# Nanobody design against large ribosomal subunit protein uL23

Target, uL23: MSHYDILQAPVISEKAYSAMERGVYSFWVSPKATKTEIKDAIQQAFGVRVIGISTMNVPGKRKRVGRFIGQRNDRKKAIVRLAEGQSIEALAGQA

Starting nanobody: QLQLVESGGGLVQPGGSLRLSCEASGFTIIDYAIYWYRQAPGKQRELVAFILNPTMFEYADSVKGRFTISRDNAKNTVYLQMNSLRPEDTAIYYCVTRTVEDGESVEYWGKGTPVTVSS

Predicted structure:
């Protein structure tokens, strides 16, 4: 899987922003991506070293369209810890 | 050898527009985040925008709605479209990427392209 397709969006939440102060970053990622692929993608994309990674599957909301039910927004969240002293400044926001 | 070369800077009146280009050589930008930073005289550098892919990008609050970052992977180039320019946008604009070499984070900076917004 191409690294270009693995990282989809940063996780937007107050908890996620607060965790960035501790070197912890959260991303929405391709559900097909493995921990190893996600780790490699983050390291290459942002030039950082990942020392820990967790993933969780976030079930998509069910949506009714007429008599059909489609499952949309199936998502995988990756939570990564960067090596000491490293950050992804672009995601930590502007103070 | 990894290089980033910015172009498109200049003098423009308030309310005007400029498009900056950042051409990369020595690497393919497709898997790297590309950042625009700016530095005004006497001030610290500040992040303006970054782009990794069509769904993963962000802007500084001060430029949201006025600036648009984009990339053309075939030309190995990132663009910054700057609209509704204000005097406070005056700065040298830098294109930046970051890599990992021997387990260390390494920054690569272009030489910068100056932008002056003045009456």
């Amino acid at each position: 899987m191409s690294h270009y397709d693995i990282l989809q969006a940063p996780v937007i939440s107050e908890k996620a922003y607060s965790a960035m102060e501790r070197g912890v970053y959260s991303f929405w990622v391709s559900p097909k991506a493995t921990k190893t692929e996600i780790k490699d993608a983050i390291q290459q994309a942002f030039g950082v070293r990942v020392i820990g990674i967790s993933t969780m599957n976030v079930p998509g909301k069910r949506k009714r369209v007429g008599r059909f039910i489609g499952q949309r927004n199936d998502r995988k969240k990756a939570i990564v810890r960067l090596a000491e002293g490293q950050s992804i400044e672009a995601l930590a926001g502007q103070a | 050898q990894l290089q980033l070369v910015e172009s498109g800077g200049g003098l423009v009146q308030p309310g005007g527009s400029l498009r900056l280009s950042c051409e990369a050589s020595g690497f393919t930008i497709i898997d790297y985040a590309i950042y625009w930073y700016r530095q005004a005289p006497g001030k610290q550098r500040e992040l303006v925008a970054f782009i990794l892919n069509p769904t993963m990008f962000e802007y500084a609050d001060s430029v949201k709605g006025r600036f648009t970052i984009s990339r053309d992977n075939a030309k190995n180039t990132v663009y910054l479209q700057m609209n509704s320019l204000r005097p406070e946008d005056t700065a040298i604009y830098y294109c930046v990427t970051r890599t990992v070499e021997d387990g260390e984070s390494v920054e690569y900076w272009g030489k910068g392209t100056p932008v002056t917004v003045s009456s």

All structures and binding outcomes here are computational predictions, with no experimental measurements behind them.

## The CDR2 and CDR3 loops

Step 1 makes the change Asn53Asp in the binder's CDR2 (numbering is sequential along each chain) and scores below the start. Asn53 rests against target Tyr4 and hydrogen-bonds to the backbone of target Leu7, whereas the variant cannot be placed reliably. Aspartate has a similar shape, so its charge or its inability to donate a hydrogen bond may be responsible.

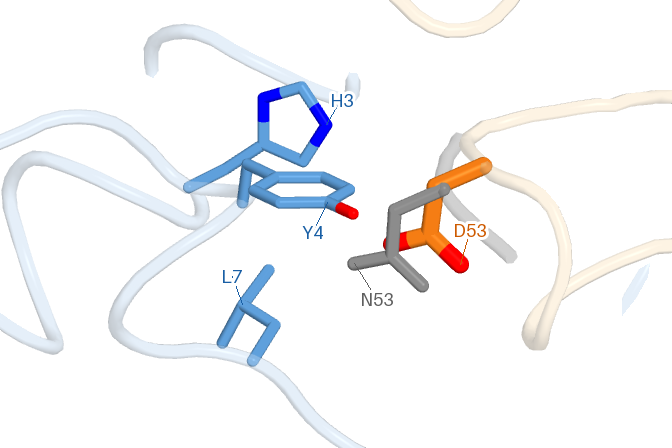
Asn53Asp is shown with the old side chain in gray, the new one in orange, and target His3, Tyr4 and Leu7 in blue. These views use one predicted model apiece and draw its polar contacts as dashes; the description keeps to bonds found in a majority of the models.

Step 2 pairs Phe50Pro in CDR2 with Val100Ile in CDR3 and is expected to give a weaker binder. Phe50 originally meets target Ala90 and Leu91, and Val100 meets target Gly47 and Val48. The variant's binding geometry is uncertain. Losing the aromatic ring is a plausible cost, but the two effects cannot be separated.

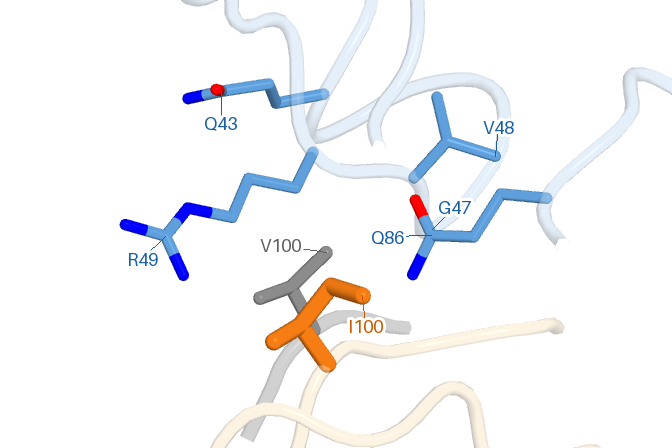
Val100Ile is shown with target Gln43, Gly47, Val48, Arg49 and Gln86.

Ser105Pro in CDR3, step 3, scores about level with the start, which remains the running best. Serine's hydrogen bond to the target Gly47 backbone gives way to glancing contact with target Gly47 and Gln86. Binder Val100 gains contact with target Gln43, perhaps offsetting this and two other losses: binder Asp31's contact with target Gln44 and binder Arg98's salt bridge to target Glu89.

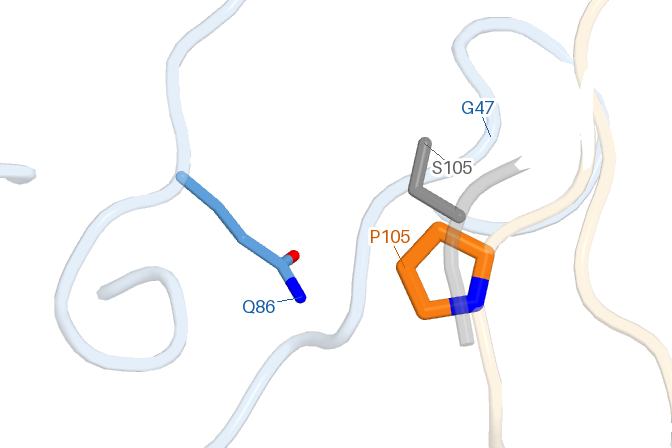
Ser105Pro appears beside target Gly47 and Gln86.

Step 4, Met56Leu in CDR2, makes little difference and is not kept. Both side chains lie against target Leu7, Ala9, Pro10 and Phe27. Leucine trades target Phe46 for Gln8, while binder Phe50 picks up Phe46, so the hydrophobic patch seems similarly covered.

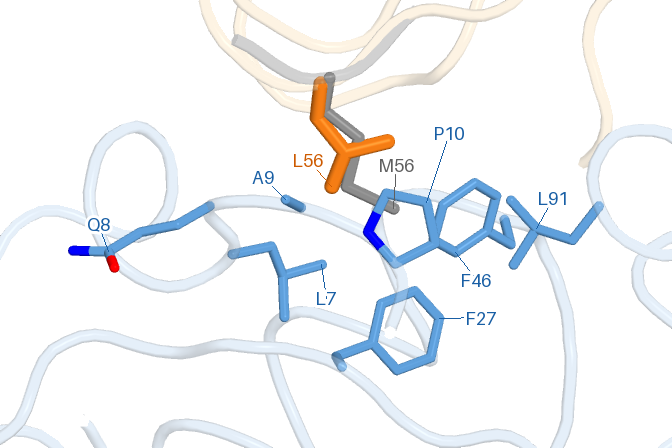
Met56Leu is drawn among target Leu7, Gln8, Ala9, Pro10, Phe27 and Phe46.

With Asn53Met in CDR2, step 5 scores below the running best. No dependable model shows what replaces asparagine's contacts with target Tyr4 and Leu7. Methionine, like aspartate, lacks a side-chain hydrogen-bond donor, which suggests that the amide matters.

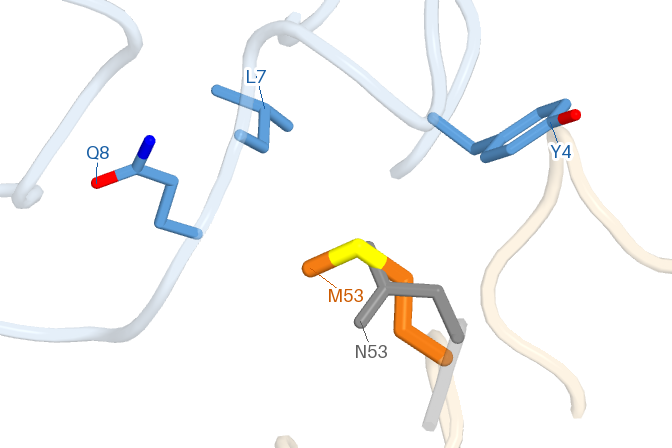
Asn53Met is shown near target Tyr4, Leu7 and Gln8.

Step 6 introduces Phe50Asp in CDR2, and a far weaker binder is expected. The ring had covered target Ala90 and Leu91, and the variant has no well-defined placement. A short, charged side chain probably suits this nonpolar helical surface poorly.

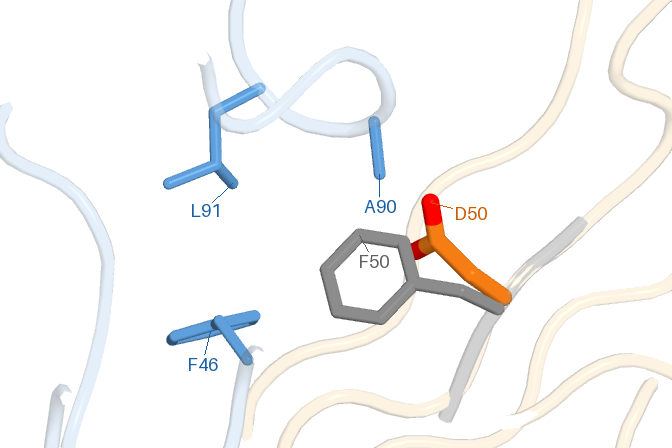
Phe50Asp is overlaid on the earlier pose, beside target Phe46, Ala90 and Leu91.

Val100Arg in CDR3, step 7, scores about the same as the running best and is set aside. Arginine keeps valine's contacts with target Gly47 and Val48, reaches Gln43 and Arg49, and hydrogen-bonds to the Val48 backbone. Meanwhile, binder Asp31 loses its bond to the target Tyr4 backbone. The added contacts bring no net predicted benefit.

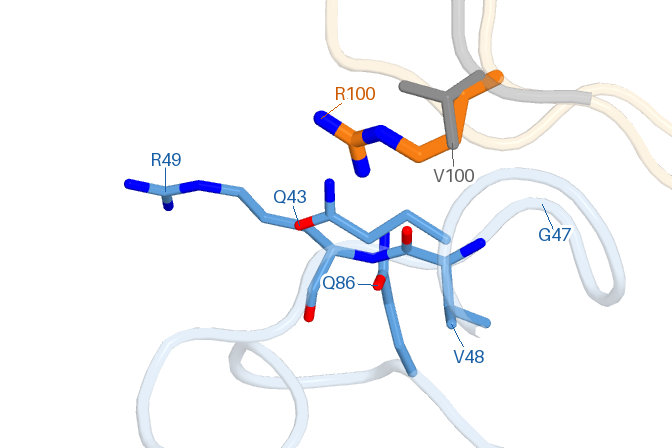
Val100Arg appears with target Gln43, Gly47, Val48 and Arg49.

## CDR1 and the neighbouring CDR2

Step 8, Asp31Leu in CDR1, scores below the running best. Aspartate touches target His3 and Gln44 and bonds to the Tyr4 backbone, while the variant's contacts are uncertain. That bond disappears in step 7 without a net penalty, so a broader preference for a polar residue may be the explanation.

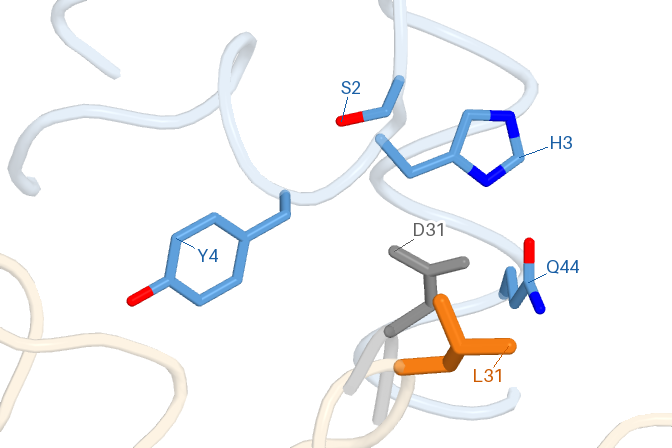
Asp31Leu is drawn with target Ser2, His3, Tyr4 and Gln44.

Step 9, Tyr35Val in CDR1, scores above the start and becomes the running best. Tyrosine presses against target Ala90, which valine only grazes. Framework Arg45 takes over the salt bridge to target Glu89 from binder Arg98, which now meets target Gly47 and bonds to the Ser87 backbone. Binder Met56 loses touch with target Leu7. The smaller side chain may help by letting its neighbours settle differently.

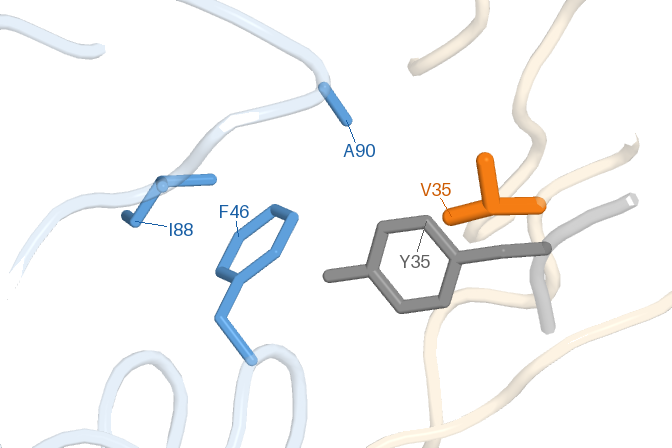
Tyr35Val is shown beside target Phe46, Ile88 and Ala90.

Combining Asn53Trp and Thr55Met in CDR2, step 10 is expected to yield a far weaker binder. In the running best, Asn53 bonds to the target backbone at Tyr4 and Leu7, and Thr55 does so at Gln8. The variant cannot be positioned with confidence. Bulky replacements plausibly disrupt these bonds, though neither change is tested alone.

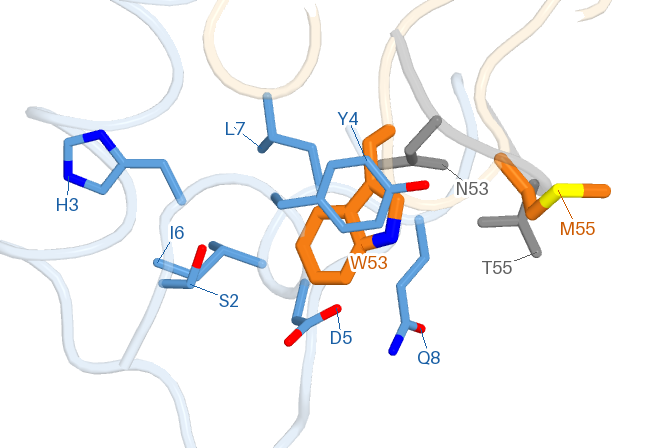
Asn53Trp and Thr55Met are superimposed on the earlier pose, along target Ser2 through Gln8.

Step 11 brings Asp31Val and Ala33Ile into CDR1 and scores far below the running best. Asp31 had engaged target Tyr4 and Gln44, while Ala33 lay against target Phe46 and formed a backbone-to-backbone bond with Ala45. The new arrangement is unresolved. Crowding at that close approach, lost polarity at position 31, or both could explain the drop.

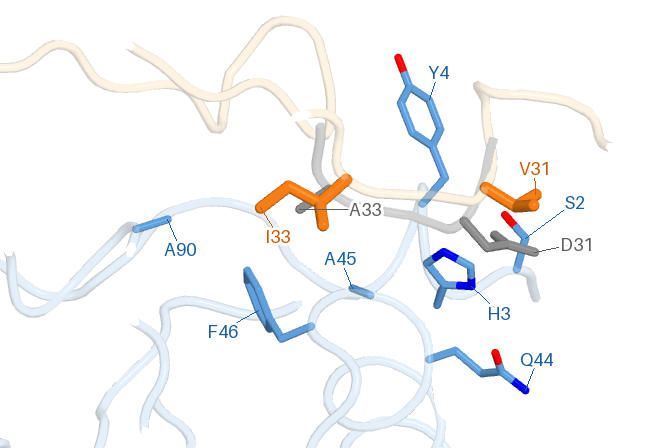
Asp31Val and Ala33Ile appear with target His3, Tyr4, Gln44, Ala45 and Phe46.

## The periphery of the three loops

Glu101Arg in CDR3, step 12, leaves predicted binding essentially unchanged and is not retained. Neither residue makes lasting contact with the target, which may be why reversing the charge matters little. Binder Arg98 gains a backbone-to-backbone bond with target Gly47, without evident benefit.

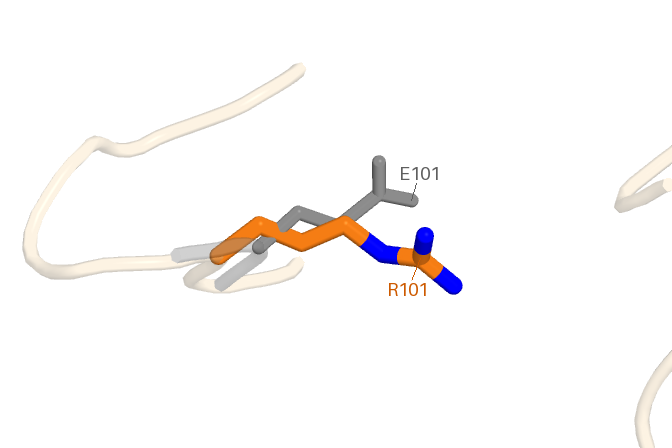
Glu101Arg is shown with no target residue near enough to draw.

Step 13 combines Tyr32Lys in CDR1 with Glu58Asp in CDR2; the result is expected to be a stronger binder, and both changes carry forward. Lysine preserves tyrosine's contact with target Gln44 and adds a hydrogen bond to its backbone, while binder Met56 regains target Leu7. Position 58 has no persistent contact before or after. Lysine's flexible donor offers a plausible explanation, but the gain belongs to the pair.

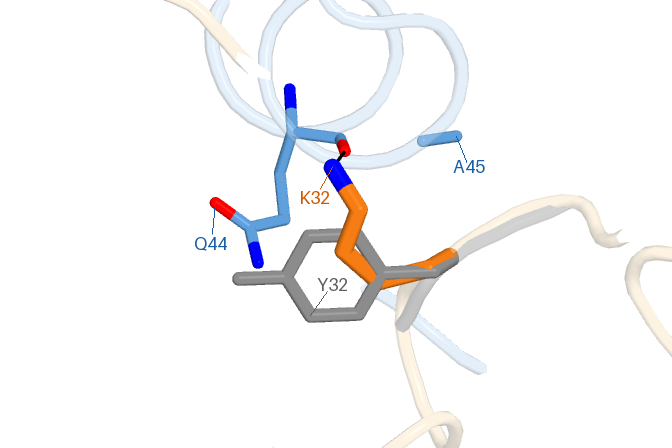
Tyr32Lys is drawn beside target Gln44 and Ala45.

## CDR3 and the target's Gly47 loop

Step 14, Ser105Leu in CDR3, scores below the running best. Leucine touches target Gly47 but gives up serine's bond to its backbone. Binder Arg98 also loses target Phe46 and Gly47, and binder Met56 loses target Leu7. Proline forfeits the same bond without a net cost in the starting design, so disturbance from leucine's bulk may matter more than the bond itself.

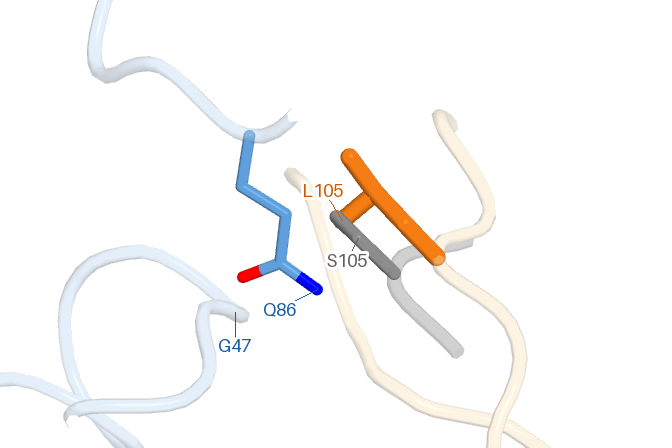
Ser105Leu is shown near target Gly47 and Gln86.

For Arg98Gln in CDR3, step 15, the expectation is a much weaker binder. Arginine lies along target Phe46 and Gly47 and bonds to the Ser87 backbone, and no trustworthy placement emerges without it. Glutamine can donate hydrogen bonds but may lack the necessary reach or charge.

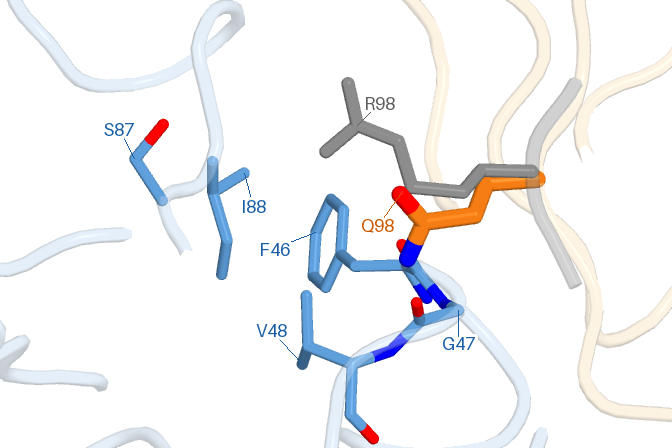
Arg98Gln is laid onto the earlier pose, with target Phe46, Gly47 and Ser87.

Step 16 tries Arg98Ile at the same site and also scores far below the running best, again with uncertain geometry. Isoleucine offers nonpolar surface but no side-chain donor for target Ser87. Together, the two replacements suggest a need for arginine's long chain and charged tip.

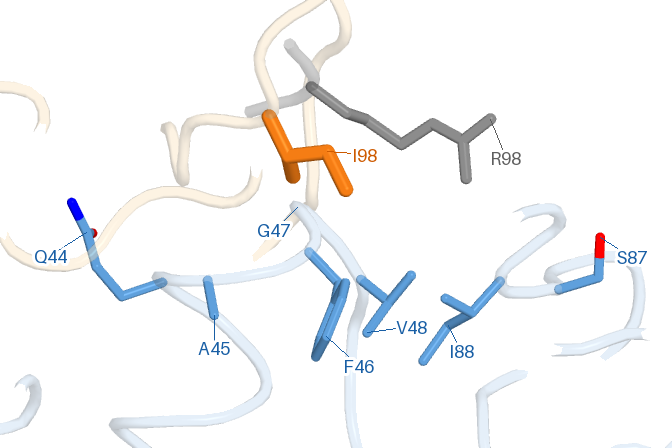
Arg98Ile is overlaid on the earlier pose, near target Phe46, Gly47, Val48 and Ser87.

Step 17 joins the CDR1 reversal Val35Tyr to Ser105Leu and is expected to give a far weaker binder. Tyrosine again presses on target Ala90, and leucine touches target Gly47 without serine's bond. Binder Arg98 leaves target Phe46 and Gly47 and reclaims target Glu89 from binder Arg45. The drop exceeds that of Ser105Leu alone, supporting valine at position 35.

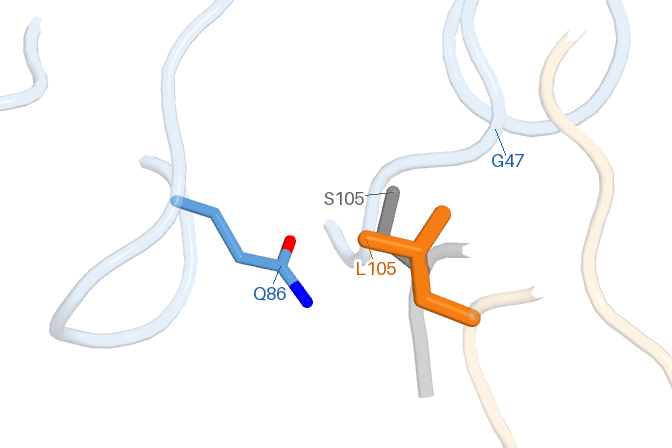
Ser105Leu, one of this step's changes, appears with target Gly47 and Gln86.

## The target's C-terminal region and the CDR3 tip

Phe50Tyr in CDR2, step 18, scores above the running best and is kept. The ring still covers target Ala90 and Leu91, and tyrosine adds a hydrogen bond to target Gln94, which binder Asp58 now also touches. The hydroxyl appears to reach a polar partner without sacrificing nonpolar contact.

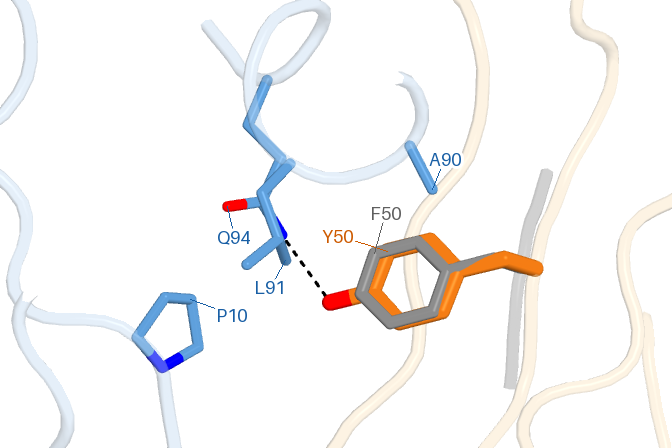
Phe50Tyr is drawn with target Pro10, Ala90, Leu91 and Gln94.

Step 19, Gly103Leu in CDR3, scores below the running best. Both residues merely brush target Arg49. Elsewhere, framework Arg71 gains contact with target Tyr4, and binder Lys32 stops resting against target Gln44. These contacts do not clearly explain the result, though the loop may need glycine's flexibility.

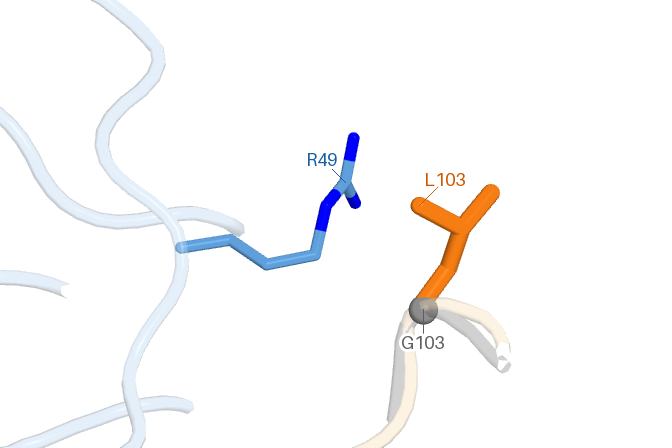
Gly103Leu is shown beside target Arg49.

## The whole interface

The overall best design comes from step 18 and carries Tyr32Lys, Tyr35Val, Phe50Tyr and Glu58Asp. It is expected to be a far stronger binder than the start, and its interface is modelled with confidence.

Final nanobody: QLQLVESGGGLVQPGGSLRLSCEASGFTIIDKAIVWYRQAPGKQRELVAYILNPTMFDYADSVKGRFTISRDNAKNTVYLQMNSLRPEDTAIYYCVTRTVEDGESVEYWGKGTPVTVSS

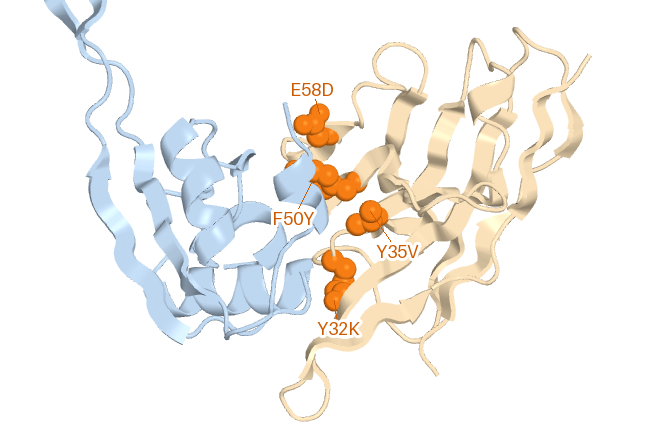
The final complex shows the target in pale blue and the binder in pale orange, with side chains that differ from the start as orange spheres.

The predictions favor hydrophobic coverage bordered by hydrogen bonds, many to the target backbone. Binder position 50 suits an aromatic ring over target Ala90 and Leu91, preferably tyrosine to reach Gln94. Position 56 accepts methionine or leucine against target Pro10 and Phe27. Arginine is preferred at 98, spanning target Phe46, Gly47 and Ser87, and asparagine at 53, beside target Tyr4 and Leu7.

Valine is favored over tyrosine at binder position 35, with framework Tyr37 and Arg45 engaging target Glu89. Binder Lys32 and Asp58 are supported as a pair, and positions 100 and 101 tolerate arginine without gain.

On the binder, the predictions argue against aspartate at 50, the tested replacements for Asn53 and Arg98, and leucine at 31, 103 or 105. They also lean toward keeping the compact Ala33 and Thr55 next to the target backbone, although that evidence comes only from paired changes.